# Side-chain swaps in a minibinder against an Rrf2 family regulator

The site on this bacterial Rrf2 family transcriptional regulator poses a mixed chemical problem. Charged and polar side chains lie beside nonpolar ones, and a binder must fit both a helical surface and a glycine-rich loop with exposed backbone.

Target sequence: MLKISEAASLALHTMVLLAGEPDRQLSAREIAAELKVSEAHLAKVLQRLARYRLVNSVRGPKGGFSLNRSYSEVSLLDIYEAIEGPMVDRHCFRTTRVCSANSCIFGGLLIDVNRQIKDYLAAKKLPELAGYVGSAQWVSAGK

Starting sequence of the 80-residue minibinder: HLTEEEKFELGWKYLIFLLEYFPKAYEAKYGKKPDFHLNPPDIDNEIIGLYVKTDKGEEEYELTYDFLRRLKERYLRENQ

A model of the two together, with the target as the first chain:
């Protein structure tokens, strides 16, 4: 099954949310409210993003998280792999198989689909997605 | 004494603990939910900033890793 885990989905949406607010630092509480998740779950994802330097930490009464200045080169694949590790091709199901080693009833389908997903995620850069996540209130200028 | 990796891991462990602990402790003491936020861990200085908004303004607290270690140990003993 080609699934994006809850943690990876949360990381992707967090990064896109931050890309829509490049002039602000968002606290974990603010991000969790926007994405409708618990702060504790989000904090675990933020730890991973901070470890891979995908977010910056800012101290102070208006402190929180912001994107690294080089975020224009960050792809969705970079974010996915910070959470899940390298995206590898799926193998065939192995639990109830009678297939020979030289053939698979799915053919190359799972490999092809995984490659298409990987290529899409690698091609999508964060600046392209600014404004896709977050409150419509700060995009209300009628544009 | 602590390695950079240990400071990073402890800081985030204490942040996650505080997200659960602080609102519970505040509500138990004052009968209402706090309006607060936590800074990301300051790895180099081994502190976590806590900011609480009250009727009288915003209160700032610097919580050291040593304080947080003792606090977490006490909490776990009392809730086993």
């Amino acid at each position: 099954m080609l699934k994006i885990s809850e943690a990876a989905s949360l990381a992707l949406h967090t990064m896109v949310l931050l890309a829509g607010e490049p002039d602000r630092q968002l606290s974990a509480r603010e991000i969790a409210a926007e994405l409708k998740v618990s702060e504790a779950h989000l904090a675990k994802v933020l730890q991973r993003l901070a470890r891979y330097r995908l977010v910056n930490s800012v101290r102070g009464p208006k402190g929180g998280f912001s994107l690294n200045r080089s975020y224009s080169e960050v792809s969705l694949l970079d974010i996915y792999e910070a959470i899940e590790g390298p995206m590898v091709d799926r193998h065939c199901f192995r639990t109830t198989r009678v297939c020979s080693a030289n053939s698979c009833i799915f053919g190359g389908l799972l490999i092809d689909v995984n490659r298409q997903i990987k290529d899409y995620l690698a091609a999508k850069k964060l600046p392209e997605l600014a404004g896709y996540v977050g409150s419509a209130q700060w995009v209300s200028a009628g544009k | 004494h602590l390695t950079e990796e240990e400071k990073f891991e402890l800081g985030w462990k204490y942040l996650i603990f505080l997200l659960e602990y602080f609102p519970k402790a505040y509500e138990a003491k004052y009968g209402k939910k706090p309006d607060f936020h936590l800074n990301p861990p300051d790895i180099d200085n081994e502190i976590i900033g806590l900011y609480v908004k009250t009727d009288k303004g915003e209160e700032e607290y610097e919580l050291t890793y040593d304080f947080l270690r003792r606090l977490k140990e006490r909490y776990l003993r009392e809730n086993q």

All structures and outcomes here are computed, with the effect of each swap inferred from a modelled complex and not from measurement. Each variant is compared with the parent sequence, meaning the best design at that point.

## F8E

Engineered into the parent sequence, F8E is predicted to loosen binding sharply. F8, in the binder's first helix, rests against target Q47, A50 and R51, whereas the glutamate variant cannot be placed reliably. A possible charge pair with R51 seems a poor exchange for the ring's broad nonpolar face.

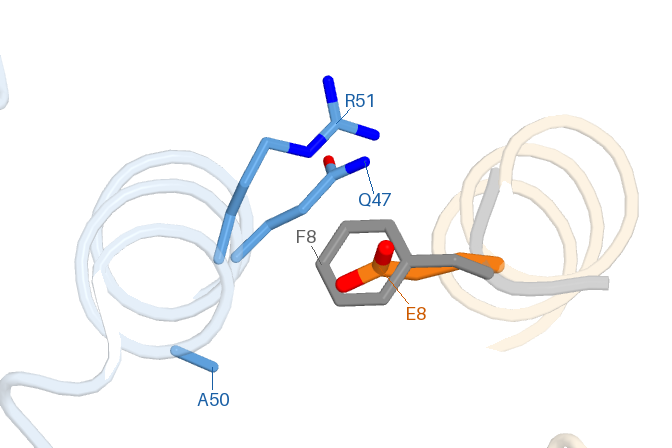
F8E is shown with the old side chain in gray, the new one in orange, and target Q47, A50 and R51 in blue. Throughout, dashed lines are the polar contacts of just the one model drawn; the text goes by what most predictions agree on, which may be fewer bonds.

## N39D

For N39D, the computed result is a large loss in binding. Binder loop residue N39 lies against target R59 and hydrogen-bonds to the G60 backbone. Aspartate lacks the amide's hydrogen-bond donor and may put charge near backbone carbonyls, but the variant yields no dependable complex to check this.

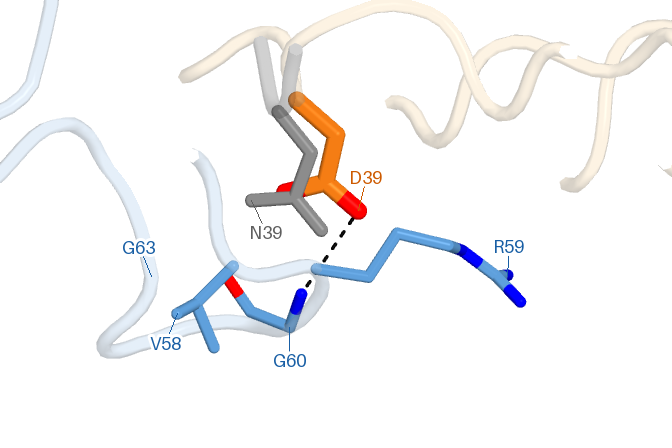
N39D is shown beside target V58, R59, G60 and G63.

## F8Q

In the F8Q variant, the modelled interaction is greatly weakened. The ring that meets target Q47, A50 and R51 is gone, and the binder's placement becomes uncertain. Because glutamine is neutral, lost aromatic packing is a likelier explanation than charge for both F8Q and F8E.

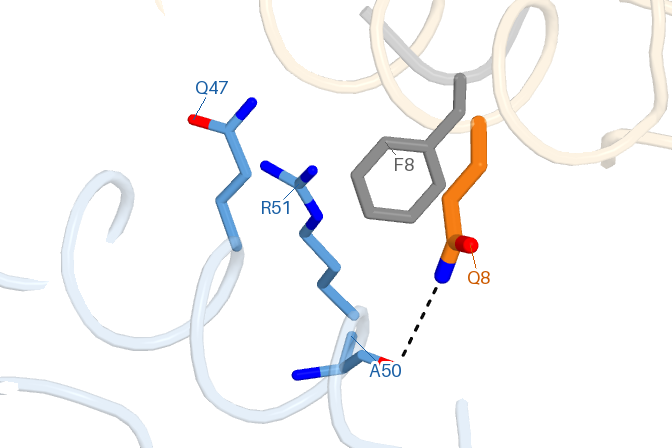
F8Q is shown beside target Q47, A50 and R51.

## P40V

Applied to this binder, P40V is predicted to be highly detrimental. Loop residue P40 nestles against target S57, G64 and F65, while valine gives no trustworthy arrangement. Proline probably supplies both a compact shape and a backbone restraint that branched valine lacks.

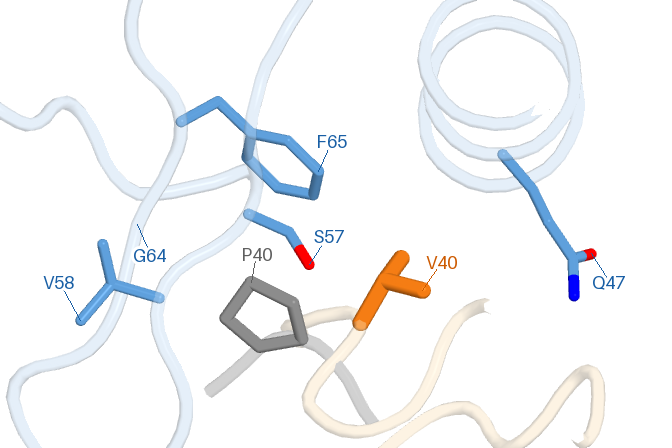
P40V is shown with target residues including S57, G64 and F65.

## D42E

With D42E, the binder is expected to hold the target far less firmly. Loop residue D42 forms a salt bridge with target R59, and the variant has no well-defined bound position. The charge is unchanged, which suggests that the extra methylene does not fit the local geometry.

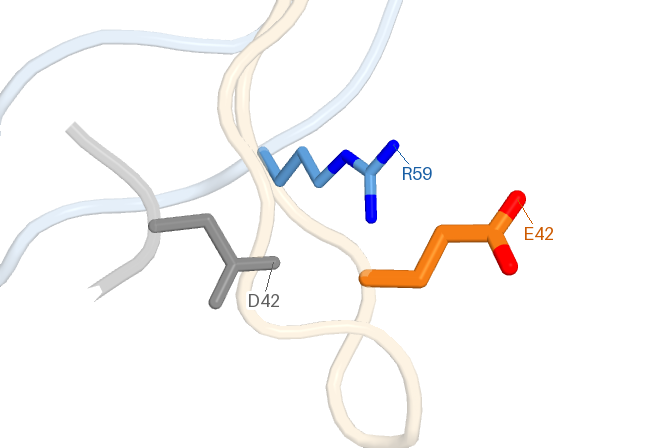
The D42E variant is laid onto the earlier design's pose beside target R59.

## N39G

The N39G variant is predicted to gain affinity, and it becomes the parent sequence. Glycine gives up the asparagine's contacts with target R59 and G60 and makes no lasting ones itself. Elsewhere, binder H37 trades packing with target S27 for R29, binder D42 settles against target R59, and binder E60 meets target P61. Glycine may let the loop seat its neighbors better, a freedom that aspartate would not offer.

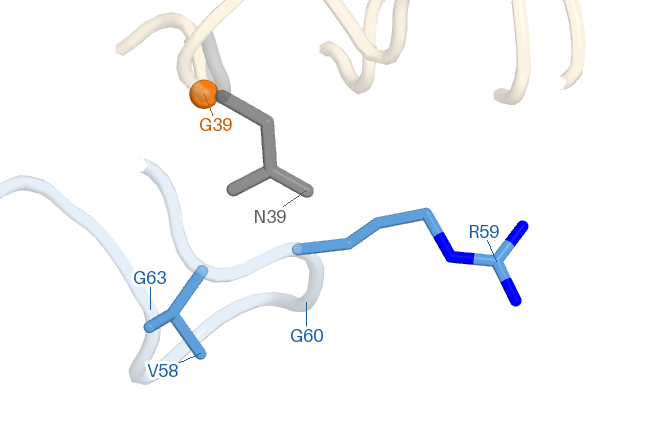
N39G is shown beside target V58, R59, G60 and G63.

## E9P

Introduced into the parent sequence, E9P greatly loosens predicted binding. E9, in the first helix, hydrogen-bonds to target Q47 and pairs with target R51, whereas proline only grazes Q47. Proline may also distort the helix, and a new contact between binder I16 and target K44 does not compensate.

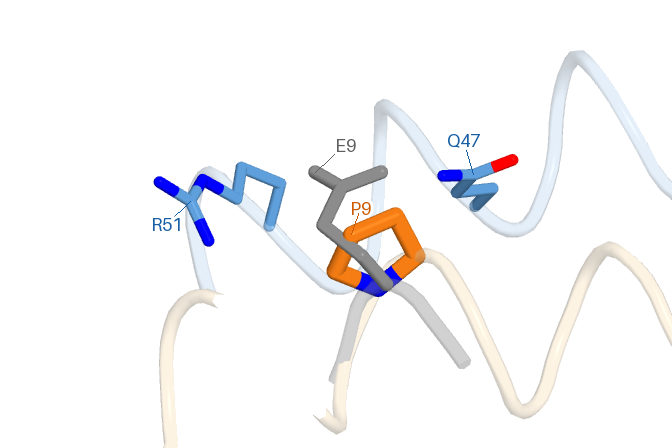
E9P is shown beside target Q47 and R51.

## I16V

For I16V, the computed result is a gain in binding, and the swap is carried forward. In the parent sequence, I16 of the first helix only brushes target A43, K44 and Q47, and valine keeps just a faint contact with A43. A smaller side chain may ease the helix's fit, but the contacts do not explain the gain.

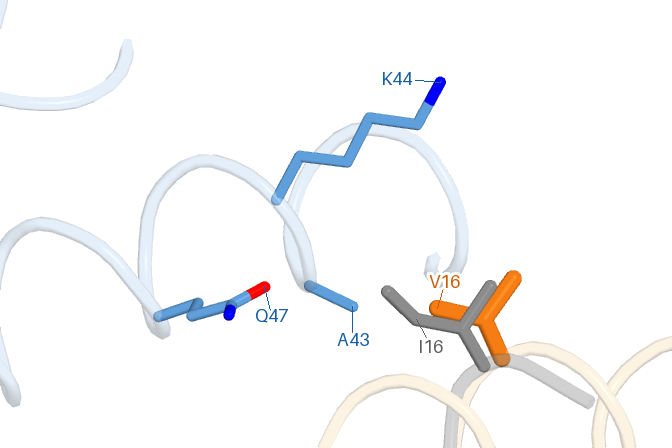
I16V is shown beside target A43, K44 and Q47.

## E60N

In the E60N variant, the modelled interaction is strengthened, so this swap joins N39G and I16V in the parent sequence. Position 60, on the binder's third strand, touches target P61 before and after. A shorter, neutral side chain may suit that uncharged neighbor, although the unchanged contact leaves the cause open.

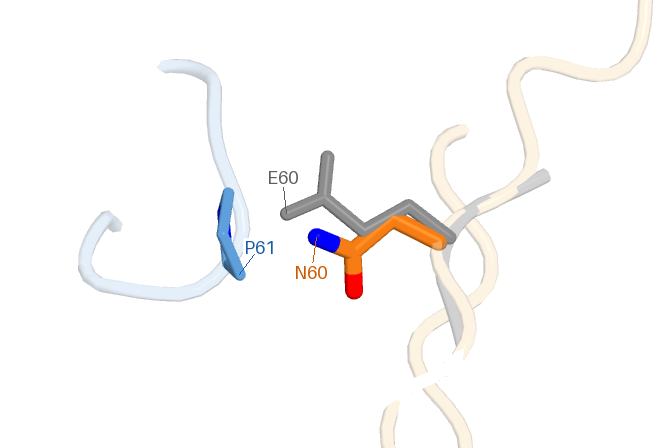
E60N is shown beside target P61.

## F8T

F8T is predicted to be strongly detrimental to binding. Where phenylalanine spans target Q47, A50 and R51, threonine scarcely reaches Q47. Its short, branched side chain appears unable to cover this stretch of target helix.

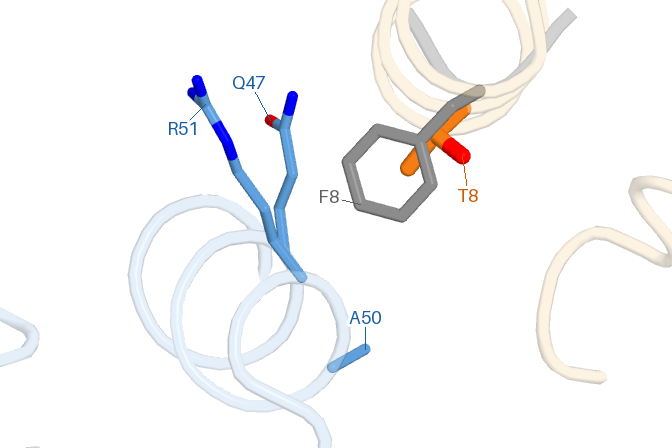
F8T is shown beside target Q47, A50 and R51.

## N60I

With N60I, the binder is expected to hold the target less firmly. Isoleucine still meets target P61, but binder H37 loses contact with target S27. Added hydrophobic bulk brings no benefit here, perhaps because branching shifts the neighboring strands.

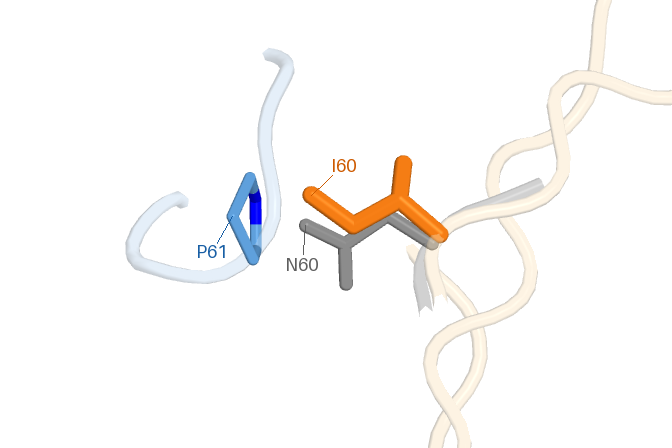
N60I is shown beside target P61.

## P40A

The P40A variant is predicted to lose much of its affinity. Alanine retains the contact with target F65 but not those with S57 and G64. Together with P40V, this suggests that the site depends on proline's ring shape or rigidity more than on nonpolar character alone.

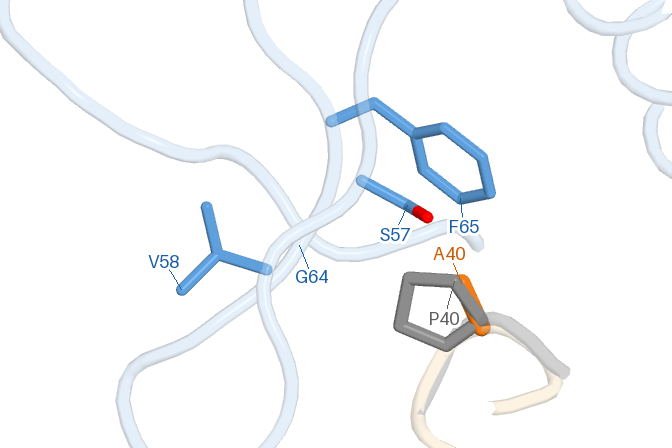
P40A is shown beside target S57, V58, G64 and F65.

## W12Y

Engineered into the parent sequence, W12Y roughly preserves predicted binding and is not carried forward. W12, in the first helix, lies against target A43, L46, Q47 and F65, while tyrosine keeps L46 and Q47. A smaller aromatic ring apparently covers enough of this largely nonpolar patch.

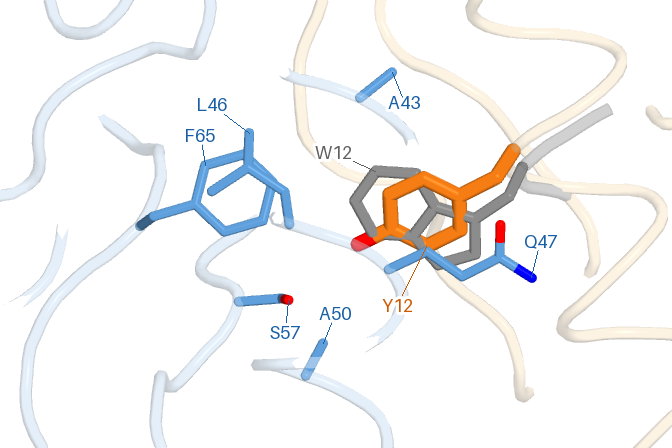
W12Y is shown with target residues including A43, L46, Q47 and F65.

## D42E in the updated parent sequence

For D42E in this background, the computed result is a large loss in binding. Aspartate pairs with target R59, and glutamate again leaves the complex poorly defined. The recurrence supports the inference that side-chain length matters as well as charge.

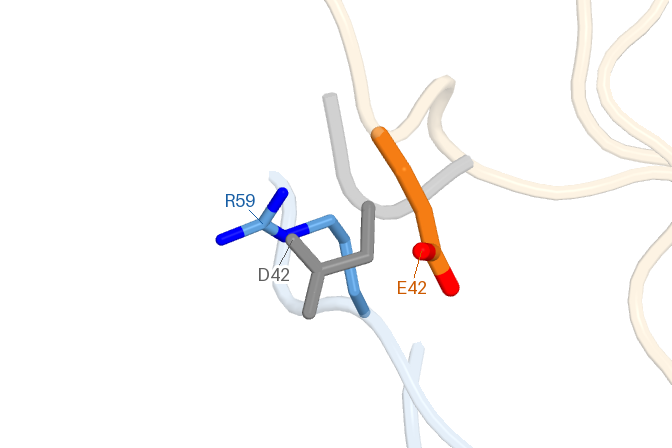
D42E is shown beside target R59.

## Y51F

In the Y51F variant, the modelled interaction is weakened. On the binder's second strand, either ring lies against target G60 and P61, but only tyrosine hydrogen-bonds to the G60 backbone. Since the swap removes just the hydroxyl, that bond is the likely source of the difference.

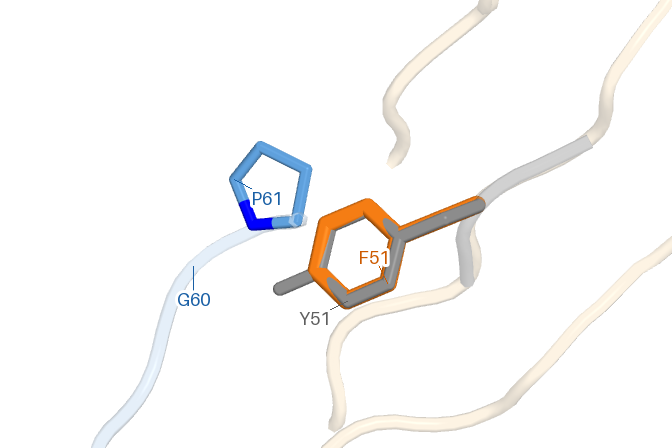
Y51F is shown beside target G60 and P61.

## F8E in the updated parent sequence

Applied to this background, F8E is predicted to be detrimental, though by a smaller margin than before. Glutamate replaces the ring's packing against target Q47, A50 and R51 with a salt bridge to R51, while binder E5 loses its own bridge to that arginine. The swap thus seems to relocate a charge pair at the cost of nonpolar contact.

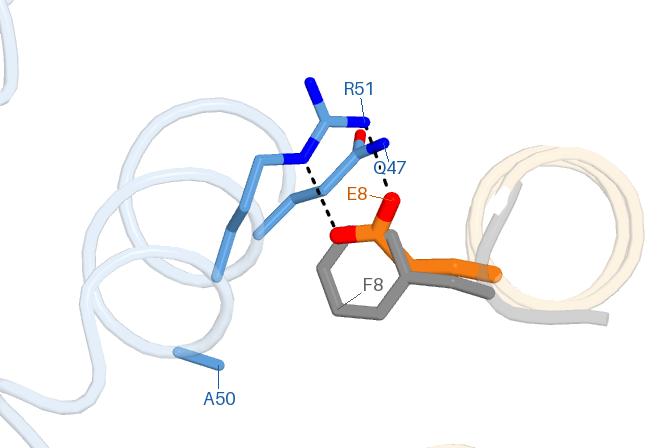
F8E is shown beside target Q47, A50 and R51.

## W12T

With W12T, the binder is expected to hold the target far less firmly. Threonine touches target A43 and K44, abandoning L46, Q47 and F65. Binder E9 also loses its bonds to target Q47 and R51, and binder H37 leaves target S27. New packing of binder P41 with target Q47 and binder D42 with target R59 does not make up for this. Given that tyrosine is tolerated, an aromatic ring probably keeps the helix seated.

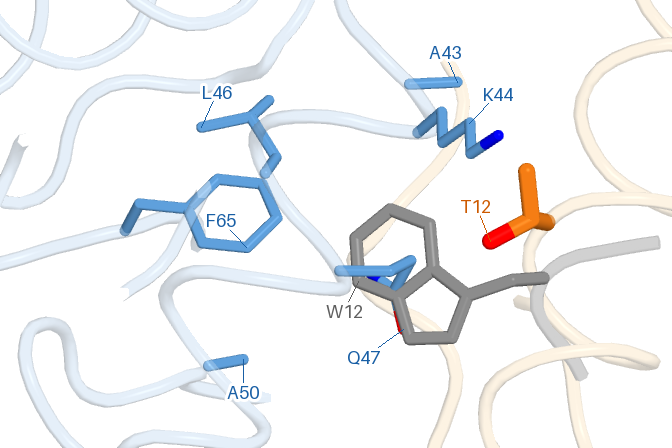
W12T is shown with target residues including A43, K44, L46, Q47 and F65.

## L19I

The L19I variant is predicted to keep about the same affinity, and the parent sequence stays unchanged. L19, in the first helix, contacts target E39, and isoleucine also reaches target A40. Binder F36 gains packing against target R29 while binder D35 loses its salt bridge to it, so the changes may cancel.

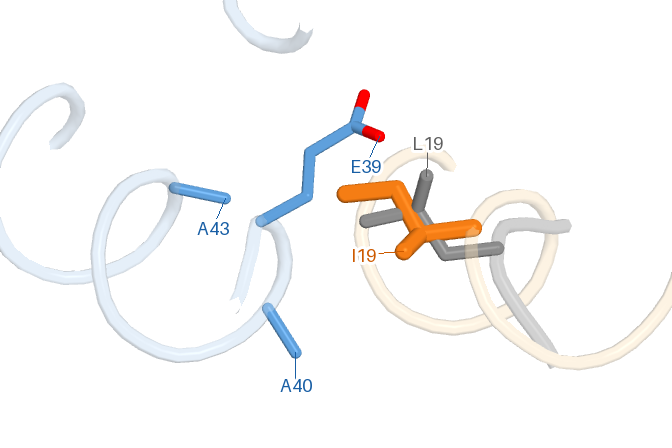
L19I is shown beside target E39, A40 and A43.

## E5D

Introduced into the parent sequence, E5D leaves predicted binding about the same and is not adopted. Either acid at this first-helix position forms a salt bridge with target R51. This pairing appears to accommodate a change in length, unlike that of binder D42.

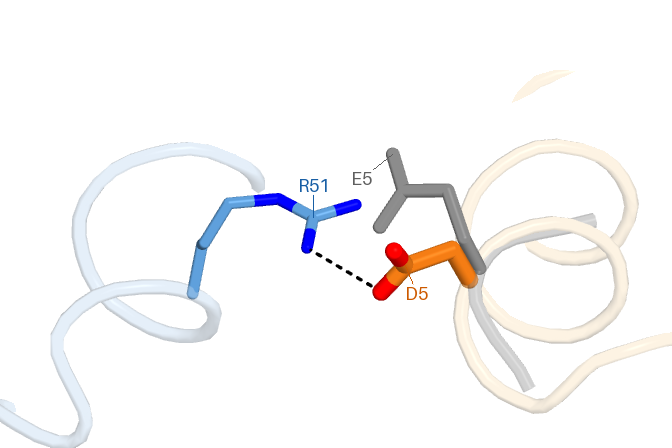
E5D is shown beside target R51.

## The final design

The best design combines N39G, I16V and E60N. It is predicted to bind far better than the starting design, and its interface is modelled with confidence.

Final sequence: HLTEEEKFELGWKYLVFLLEYFPKAYEAKYGKKPDFHLGPPDIDNEIIGLYVKTDKGEENYELTYDFLRRLKERYLRENQ

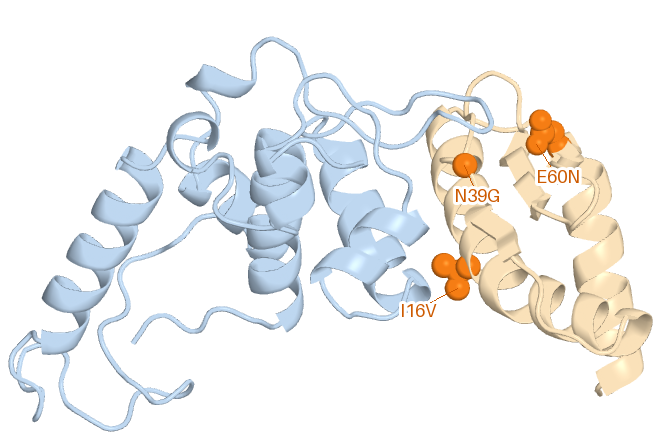
The whole final complex is shown with the target in pale blue, the binder in pale orange, and side chains that differ from the start as orange spheres.

## What this target wants from a binder

Against the target's helical surface, the predictions favor aromatic side chains flanked by acids. Binder position 8 prefers phenylalanine over target Q47, A50 and R51, and position 12 accepts tryptophan or tyrosine. Binder E9 and either acid at position 5 pair with target R51. Valine is preferred to isoleucine at binder position 16, while leucine or isoleucine serves at 19.

Against the target's loop, the predictions favor glycine at binder position 39, proline at 40, aspartate at 42 for target R59, and tyrosine at 51 for the target G60 backbone. Asparagine fares better than glutamate or isoleucine at binder position 60. Binder D35, F36, H37 and I47 also line the modelled interface, but their preferences are untested.

The binder changes to avoid, on these predictions, are polar replacements for F8, threonine at 12, proline at 9, aspartate at 39, replacement of P40, a longer acid at 42, and removal of the Y51 hydroxyl.